The binder covers a mostly helical surface of a bacterial carrier domain-containing protein. One part of that surface is largely hydrophobic, with leucine, valine and phenylalanine side chains. The other is more polar, with acidic residues, a serine and a loop arginine. The binder is a nanobody (VHH), numbered here sequentially along its chain, not by an antibody scheme.

Target sequence: MTLHERLQEVLRTFFNDDELVVTAETVPADVPGWDSLAQVNVVFALEEAFGIELGDEALSRFASIGELERQITARLKAQGGQRDIAN

Starting binder: DVQLQASGGGSVQAGGSLRLSCVASQNISSFPWMGWYRQVPGSQRERVALIVEDYTFYAGSVEGRFTISRDNAKNSIYLQMNNLKPEDSAVYYCRASLDRLYWGQGTQVTVSS

Here is the predicted structure of the unmutated complex.
Amino acid sequence: MTLHERLQEVLRTFFNDDELVVTAETVPADVPGWDSLAQVNVVFALEEAFGIELGDEALSRFASIGELERQITARLKAQGGQRDIAN
Amino acid sequence: DVQLQASGGGSVQAGGSLRLSCVASQNISSFPWMGWYRQVPGSQRERVALIVEDYTFYAGSVEGRFTISRDNAKNSIYLQMNNLKPEDSAVYYCRASLDRLYWGQGTQVTVSS
């Protein structure tokens, strides 16, 4: 499973939308329901799914799905740490 | 430009409680999120608690013992810390998101056994 496919799976699960399709150019505004709370929850879900920490800037915003994927790749390459934050 | 003022730190024996306060220079109802962080010497700052509207999130090491809350009328967030342990000793910082990320000044919490 590619990183993109895994990320899309996380988003489909979070938004309860098995039909959701995202591309590298997709921004949060393109996805219905992606508000500030969703942003925080999506980031935490991605951190859990990939075993990484994305940092506080990601909790507020990112430019696009493509940028988010580059950040995830960079963290995986740097051997991201374990996170100890729970809902 | 947002200024954050944290206070309420101090010394307490294990099992005790402290309440931290962080007042913002602007209306916090417009902030996407705010949080509490802590740092021990030689380590990176770690997120302890986060509040987004009415939703709260905690580090596993403090869940059930710490409570973050918000009072929009006072432009403040709080951290109620119960059943404190020596490992909770740290400098505590508040953080807020708006147009960018802002830090408050730290307040020292010292828990002795």

At the start, the binder's CDR2 residues L50, V52, Y55 and F57 cover target L37, V40, N41 and F44. Binder W33, Y37, R47, R95 and L101 surround target D56, while binder W33 and S97 hydrogen-bond to target S60. All structures and binding outcomes here are predicted, not measured. Each step mutates the running best, and its mutations carry forward only if the prediction improves.

Step 1. After the F57W mutation, does predicted binding to the target go down?

Result: Yes, it is predicted to go down. In CDR2, phenylalanine lies against target V40, N41 and F44, whereas tryptophan keeps only F44. The larger ring probably fits this patch less well.

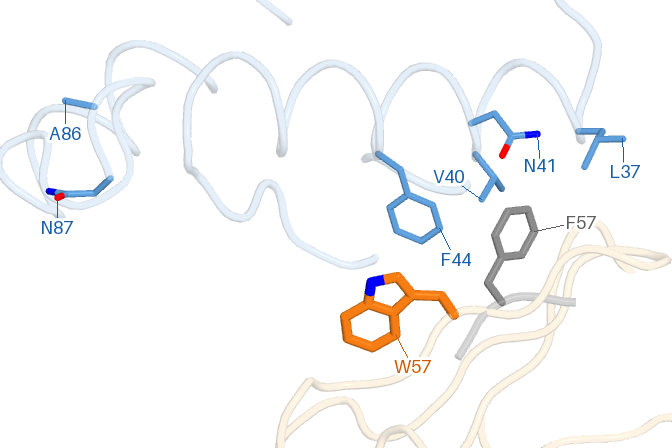
F57W beside target L37, V40, N41 and F44, with the old side chain gray, the new one orange and target residues blue. These views use one predicted model apiece and draw its polar contacts as dashes; the discussion ignores those that don't recur across predictions.

Step 2. How would F57I+L101I change the modelled interaction with the target?

Result: It would greatly weaken the modelled interaction. Binder F57 rests on target V40, N41 and F44, and CDR3 residue L101 on target D56 and E57, but the variant cannot be placed reliably. Both new side chains are hydrophobic, so shape may be the problem at either site.

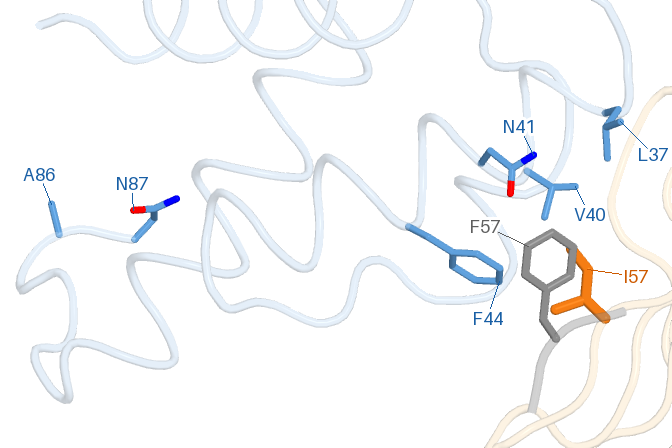
F57I with target L37, V40, N41 and F44.

Step 3. How does the P32I variant compare with the running best in predicted affinity?

Result: It is predicted to outperform it, and P32I is carried forward. In CDR1, proline only grazes target S36, while isoleucine packs against target S60. The backbone of binder L98 also gains a hydrogen bond to target R61, though binder L101 leaves target E57. Replacing the rigid proline may let the loops settle against this polar edge.

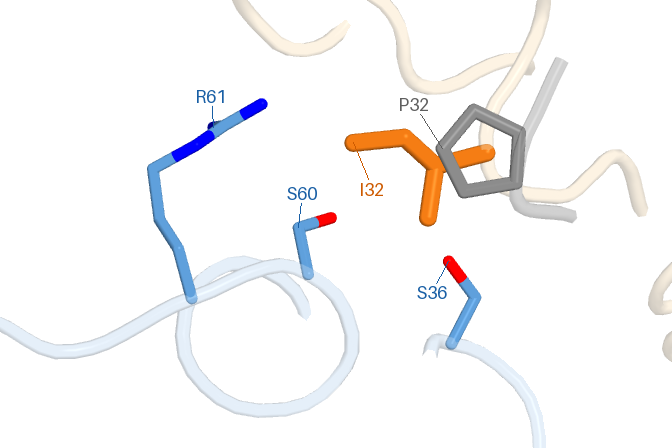
P32I with target S36, S60 and R61.

Step 4. Is the S97L+R100D variant expected to keep, gain or lose binding?

Result: It is expected to lose a great deal. In the running best's CDR3, S97 hydrogen-bonds to target S60 and R100 brushes target R61. The variant has no dependable bound structure. Leucine lacks serine's hydroxyl and aspartate reverses a charge, so either could be responsible.

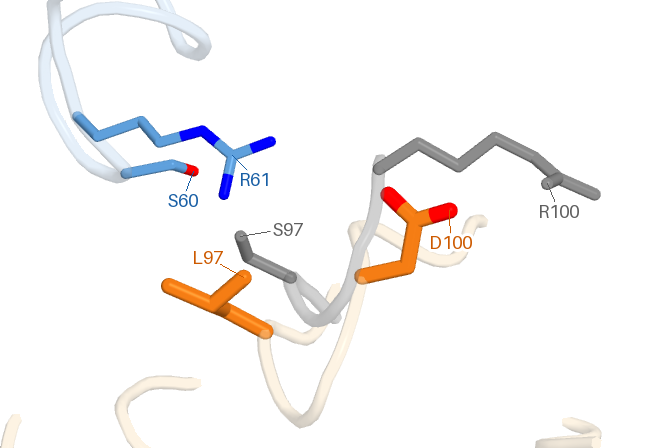
S97L+R100D with target S60 and R61.

Step 5. True or false: compared with the running best, L50I changes predicted binding very little.

Result: False; predicted binding deteriorates. Leucine at this CDR2 position sits against target V40 and F44, but isoleucine only skims F44. Binder L101 regains target E57 without making up the difference. Branching nearer the backbone seems to cost reach into the hydrophobic patch.

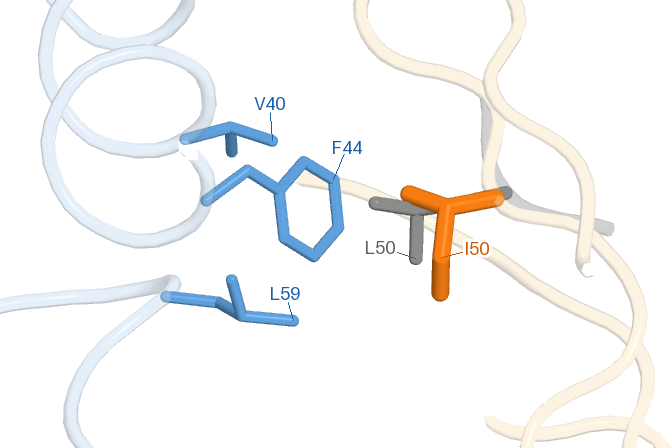
L50I with target V40, F44 and L59.

Step 6. After Y55L+L101V, does predicted binding go down?

Result: Yes, it is predicted to fall sharply. Binder Y55, in CDR2, covers target L37, and binder L101 meets target D56. With both made smaller, no convincing complex emerges. Lost packing is a plausible cause, but the two effects cannot be separated.

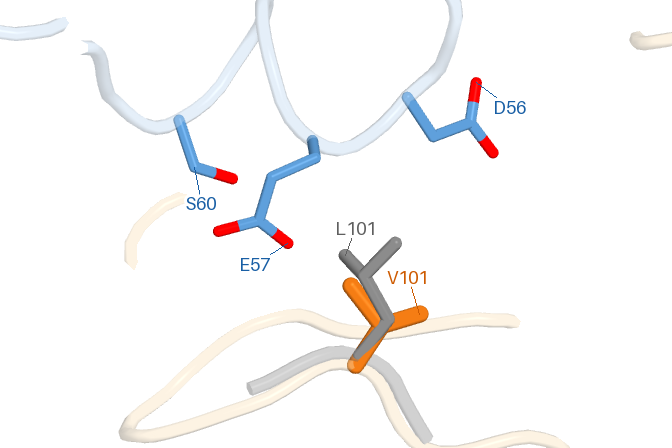
L101V laid onto the earlier design's pose, with target D56, E57 and S60.

Step 7. How would L101R change the modelled interaction?

Result: It would weaken it severely in the model. Leucine packs against target D56, while the arginine variant finds no reliable placement. A positive charge looks attractive beside an aspartate, but binder R47 and R95 already form salt bridges with it. Another arginine may crowd or repel them.

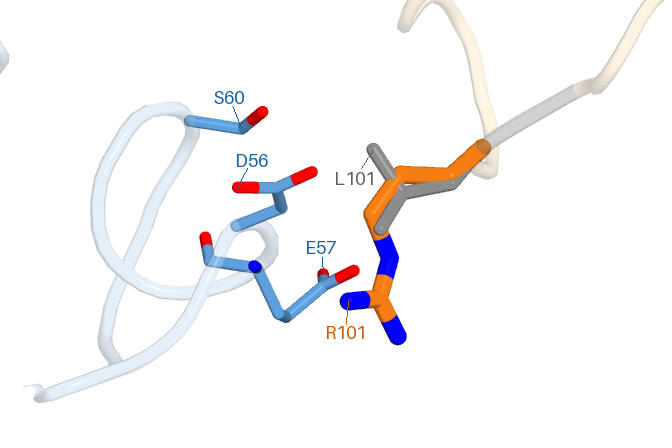
L101R laid onto the earlier design's pose, with target D56, E57 and S60.

Step 8. How does F57Y+L101M compare with the running best in predicted affinity?

Result: Its predicted affinity falls far short. Binder F57 by now touches target L37 as well as V40, N41 and F44. Tyrosine gives up L37 and adds a hydrogen bond to N41. Methionine keeps target D56 and adds E57, while binder L50 trades target V40 for L59. The new contacts apparently fail to repay the disturbed hydrophobic packing.

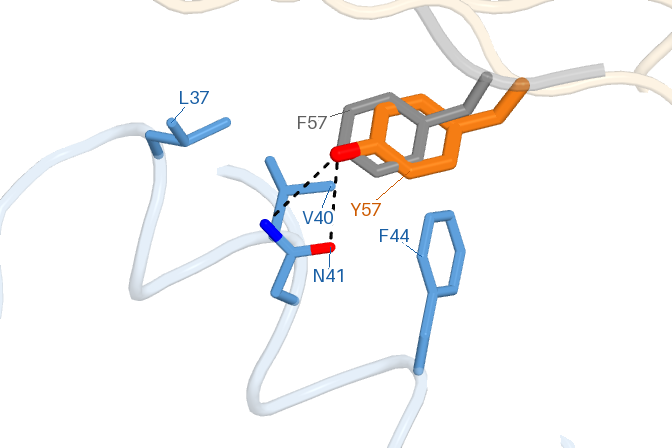
F57Y with target L37, V40, N41 and F44.

Step 9. Is F57L+R95H expected to keep, gain or lose binding?

Result: A large loss is expected. Leucine retains only target F44 from the phenylalanine's contacts, and binder L50 loses target V40. In CDR3, histidine touches and hydrogen-bonds to target D56, but arginine's salt bridge is gone, as might be expected of a mostly neutral side chain. Both parts of the interface change, so neither mutation alone can be blamed.

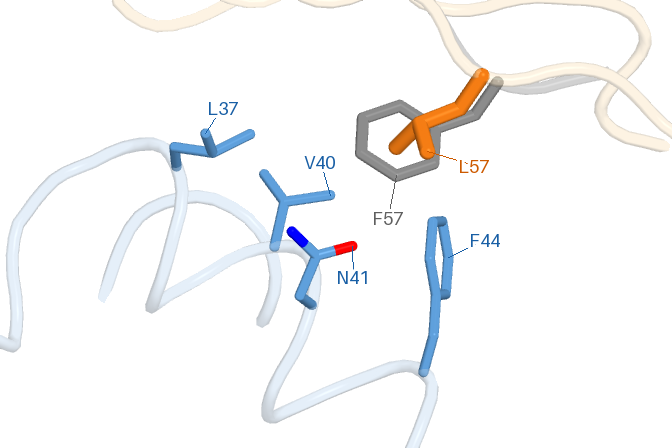
F57L with target L37, V40, N41 and F44.

Step 10. True or false: compared with the running best, Y55H+L98S changes predicted binding very little.

Result: False; predicted binding improves, and both mutations are carried forward. Histidine rests on target L37 as tyrosine does, serine preserves the CDR3 backbone hydrogen bond to target R61, and binder L101 regains target E57. Smaller side chains may ease the fit, but such similar contacts do not reveal which mutation helps.

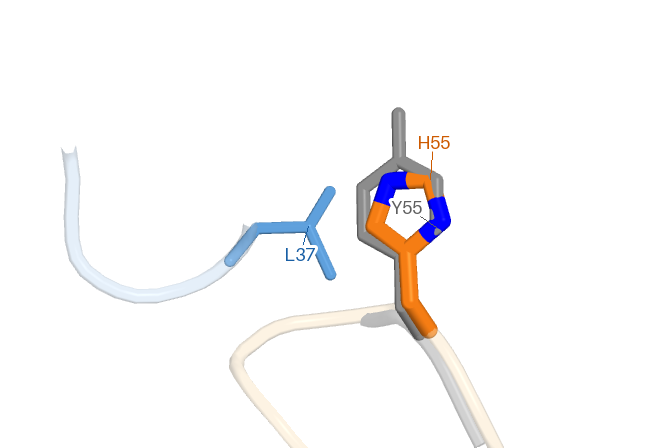
Y55H with target L37.

Step 11. After V52R+F57Y, does predicted binding go down?

Result: Yes, a steep drop is predicted. Binder V52, in CDR2, nestles against target S36, L37 and V40, sharing the patch with binder F57. The variant yields no trustworthy complex. A long, charged arginine probably suits this site poorly, although the tyrosine may contribute too.

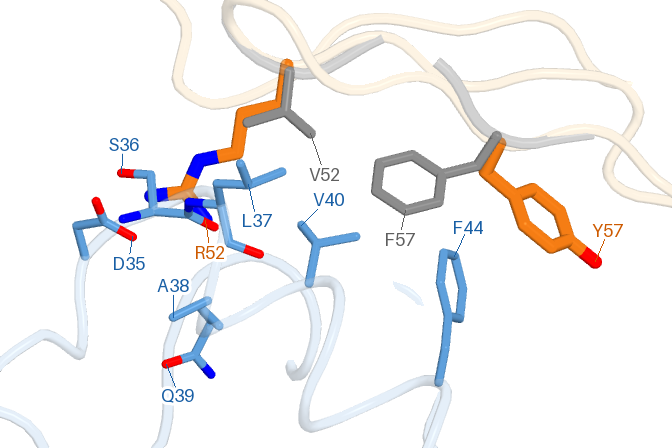
V52R+F57Y laid onto the earlier design's pose, with target residues including S36, L37, V40 and F44.

Step 12. How would S97H change the modelled interaction?

Result: The modelled interaction would be much weaker. Histidine keeps serine's hydrogen bond to target S60 and adds packing there, so the contacts do not explain the loss. Together with the earlier variant containing S97L, this suggests that the position needs a small side chain.

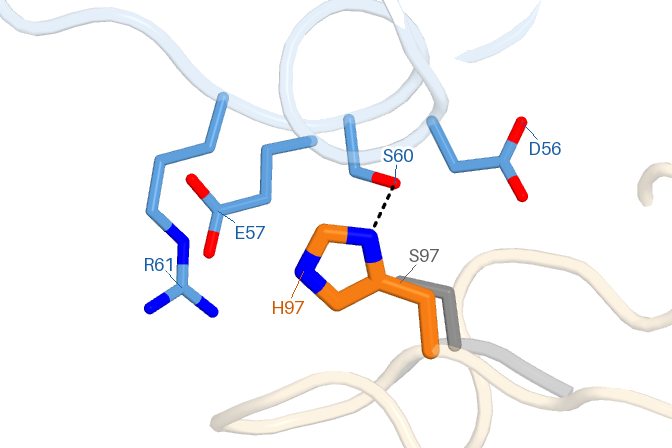
S97H with target D56, E57, S60 and R61.

Step 13. How does D99S+L101I compare with the running best in predicted affinity?

Result: It is predicted to fall far short. In CDR3, D99 lightly touches target R61, whereas serine makes no lasting contact. Isoleucine keeps leucine's contacts with target D56 and E57, but binder S98 loses its backbone hydrogen bond to target R61. Either removing a negative charge near that arginine or changing the branching at binder position 101 could shift the loop.

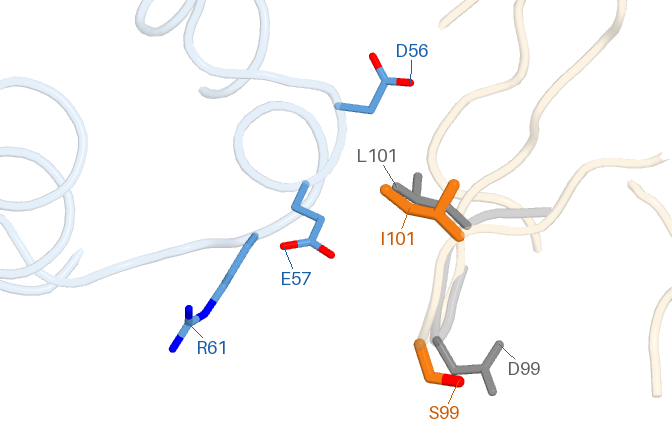
D99S+L101I with target D56, E57 and R61.

Step 14. Is L50V+F57Y expected to keep, gain or lose binding?

Result: It is expected to lose binding. Valine holds target F44 but not V40, and tyrosine again exchanges target L37 for a hydrogen bond to N41. Binder W33 gains target V40, and binder R47 gains target F44 and a salt bridge with target E47. Meanwhile binder V52 leaves target S36, and binder L101 leaves target E57. The rearrangement seems a poor substitute for the original CDR2 packing.

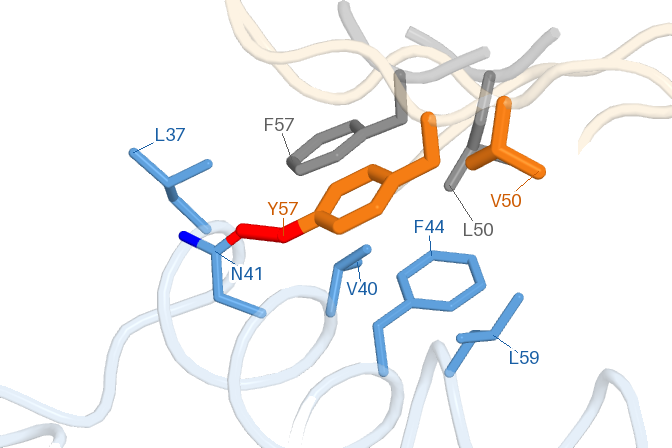
L50V+F57Y with target L37, V40, N41, F44 and L59.

Step 15. True or false: compared with the running best, H55W changes predicted binding very little.

Result: False; predicted binding deteriorates greatly. Tryptophan contacts target L37 just as histidine does, but binder V52 loses its own contact with that leucine. The double ring may displace its neighbour in a way that histidine and tyrosine do not.

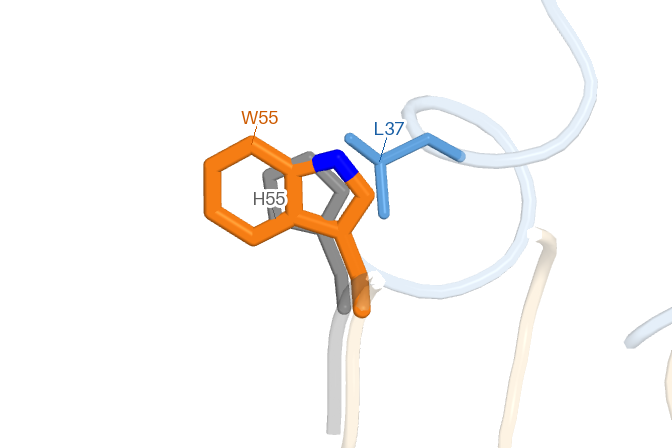
H55W with target L37.

Step 16. After F57Y+R95Y, does predicted binding go down?

Result: Yes, predicted binding goes down a long way, and the variant has no credible docked position. Tyrosine cannot reproduce the salt bridge from binder R95 to target D56, which may matter. However, the other tyrosine adds a hydroxyl to the ring covering target L37, V40, N41 and F44, so the cause is not isolated.

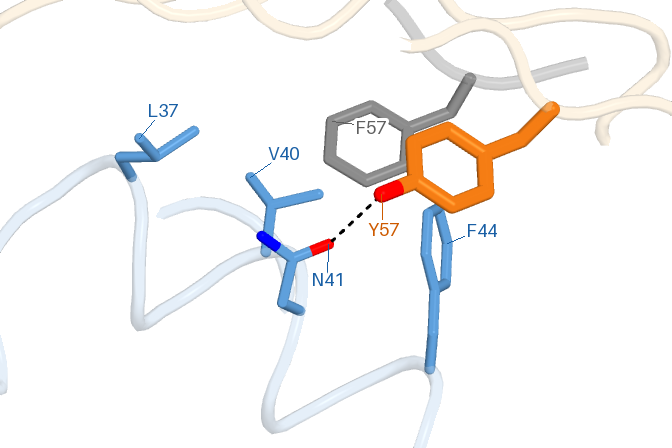
F57Y with target L37, V40, N41 and F44.

Step 17. How would S98N change the modelled interaction?

Result: It is predicted to weaken it. Both residues hydrogen-bond to target R61 through the backbone. Elsewhere, binder L50 loses target F44, which may account for the decline, though the local contacts do not show why that happens.

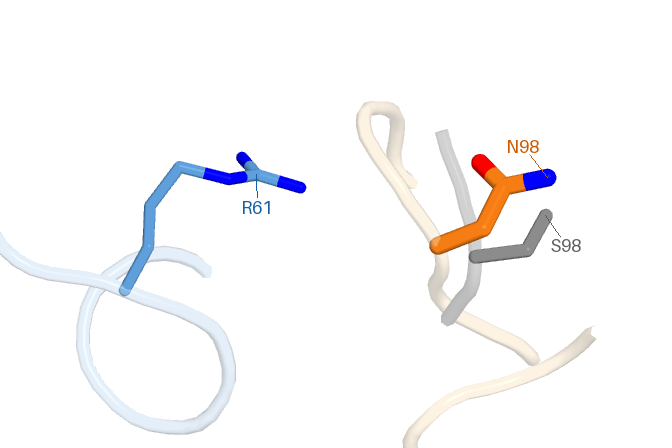
S98N with target R61.

Step 18. How does F57L compare with the running best in predicted affinity?

Result: It falls short in predicted affinity. Phenylalanine spans target L37, V40, N41 and F44, while leucine misses L37 and only brushes the rest. Binder R47 picks up target F44, but binder I32 loses target S60 and binder L50 loses target V40. Leucine probably lacks the broad, flat face needed to cover this patch.

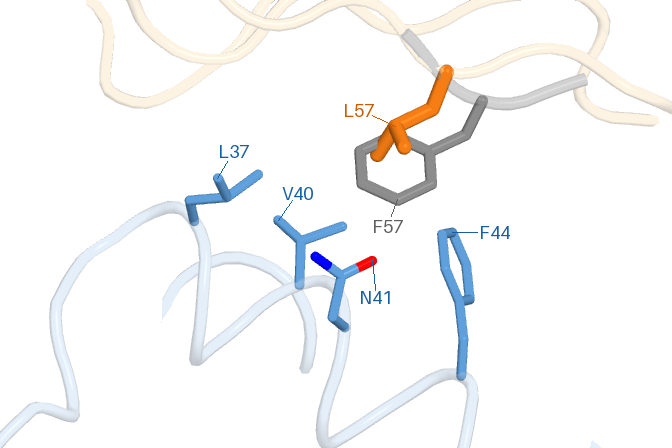
F57L with target L37, V40, N41 and F44.

The best design overall carries P32I+Y55H+L98S. It is predicted to bind far better than the starting nanobody, and its interface is modelled with confidence.

Final binder: DVQLQASGGGSVQAGGSLRLSCVASQNISSFIWMGWYRQVPGSQRERVALIVEDHTFYAGSVEGRFTISRDNAKNSIYLQMNNLKPEDSAVYYCRASSDRLYWGQGTQVTVSS

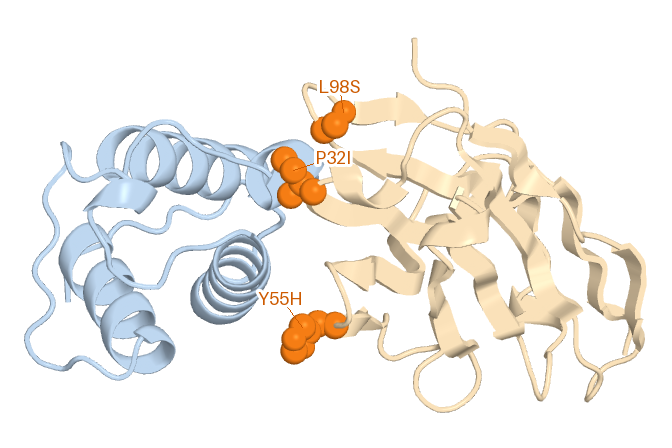
The whole final complex, with the target pale blue, the binder pale orange and the side chains changed by P32I+Y55H+L98S as orange spheres.

What does this target want from a binder? Over target L37, V40 and F44, the predictions favor closely fitted hydrophobic side chains: leucine at binder position 50, valine at 52 and phenylalanine at 57. A modest ring suits binder position 55, where histidine does best, though it arrives together with serine at 98.

Around target D56, the predictions favor keeping the salt bridges from binder R47 and R95, the hydrogen bond from framework Y37, and packing by binder W33 and L101. At target S60, they favor isoleucine at binder position 32, the only gain traced to a single mutation, alongside hydrogen bonds from binder W33 and a small S97. Target R61 is met by the backbone of binder S98.

The predictions argue against tryptophan at binder position 55 or 57, leucine at 57, isoleucine at 50, histidine at 97, asparagine at 98 and arginine at 101. Every variant with F57Y or without R95 also fares worse, although none of those changes is tested alone. An added hydrogen bond or salt bridge is no assurance of better predicted binding when the hydrophobic fit is disturbed.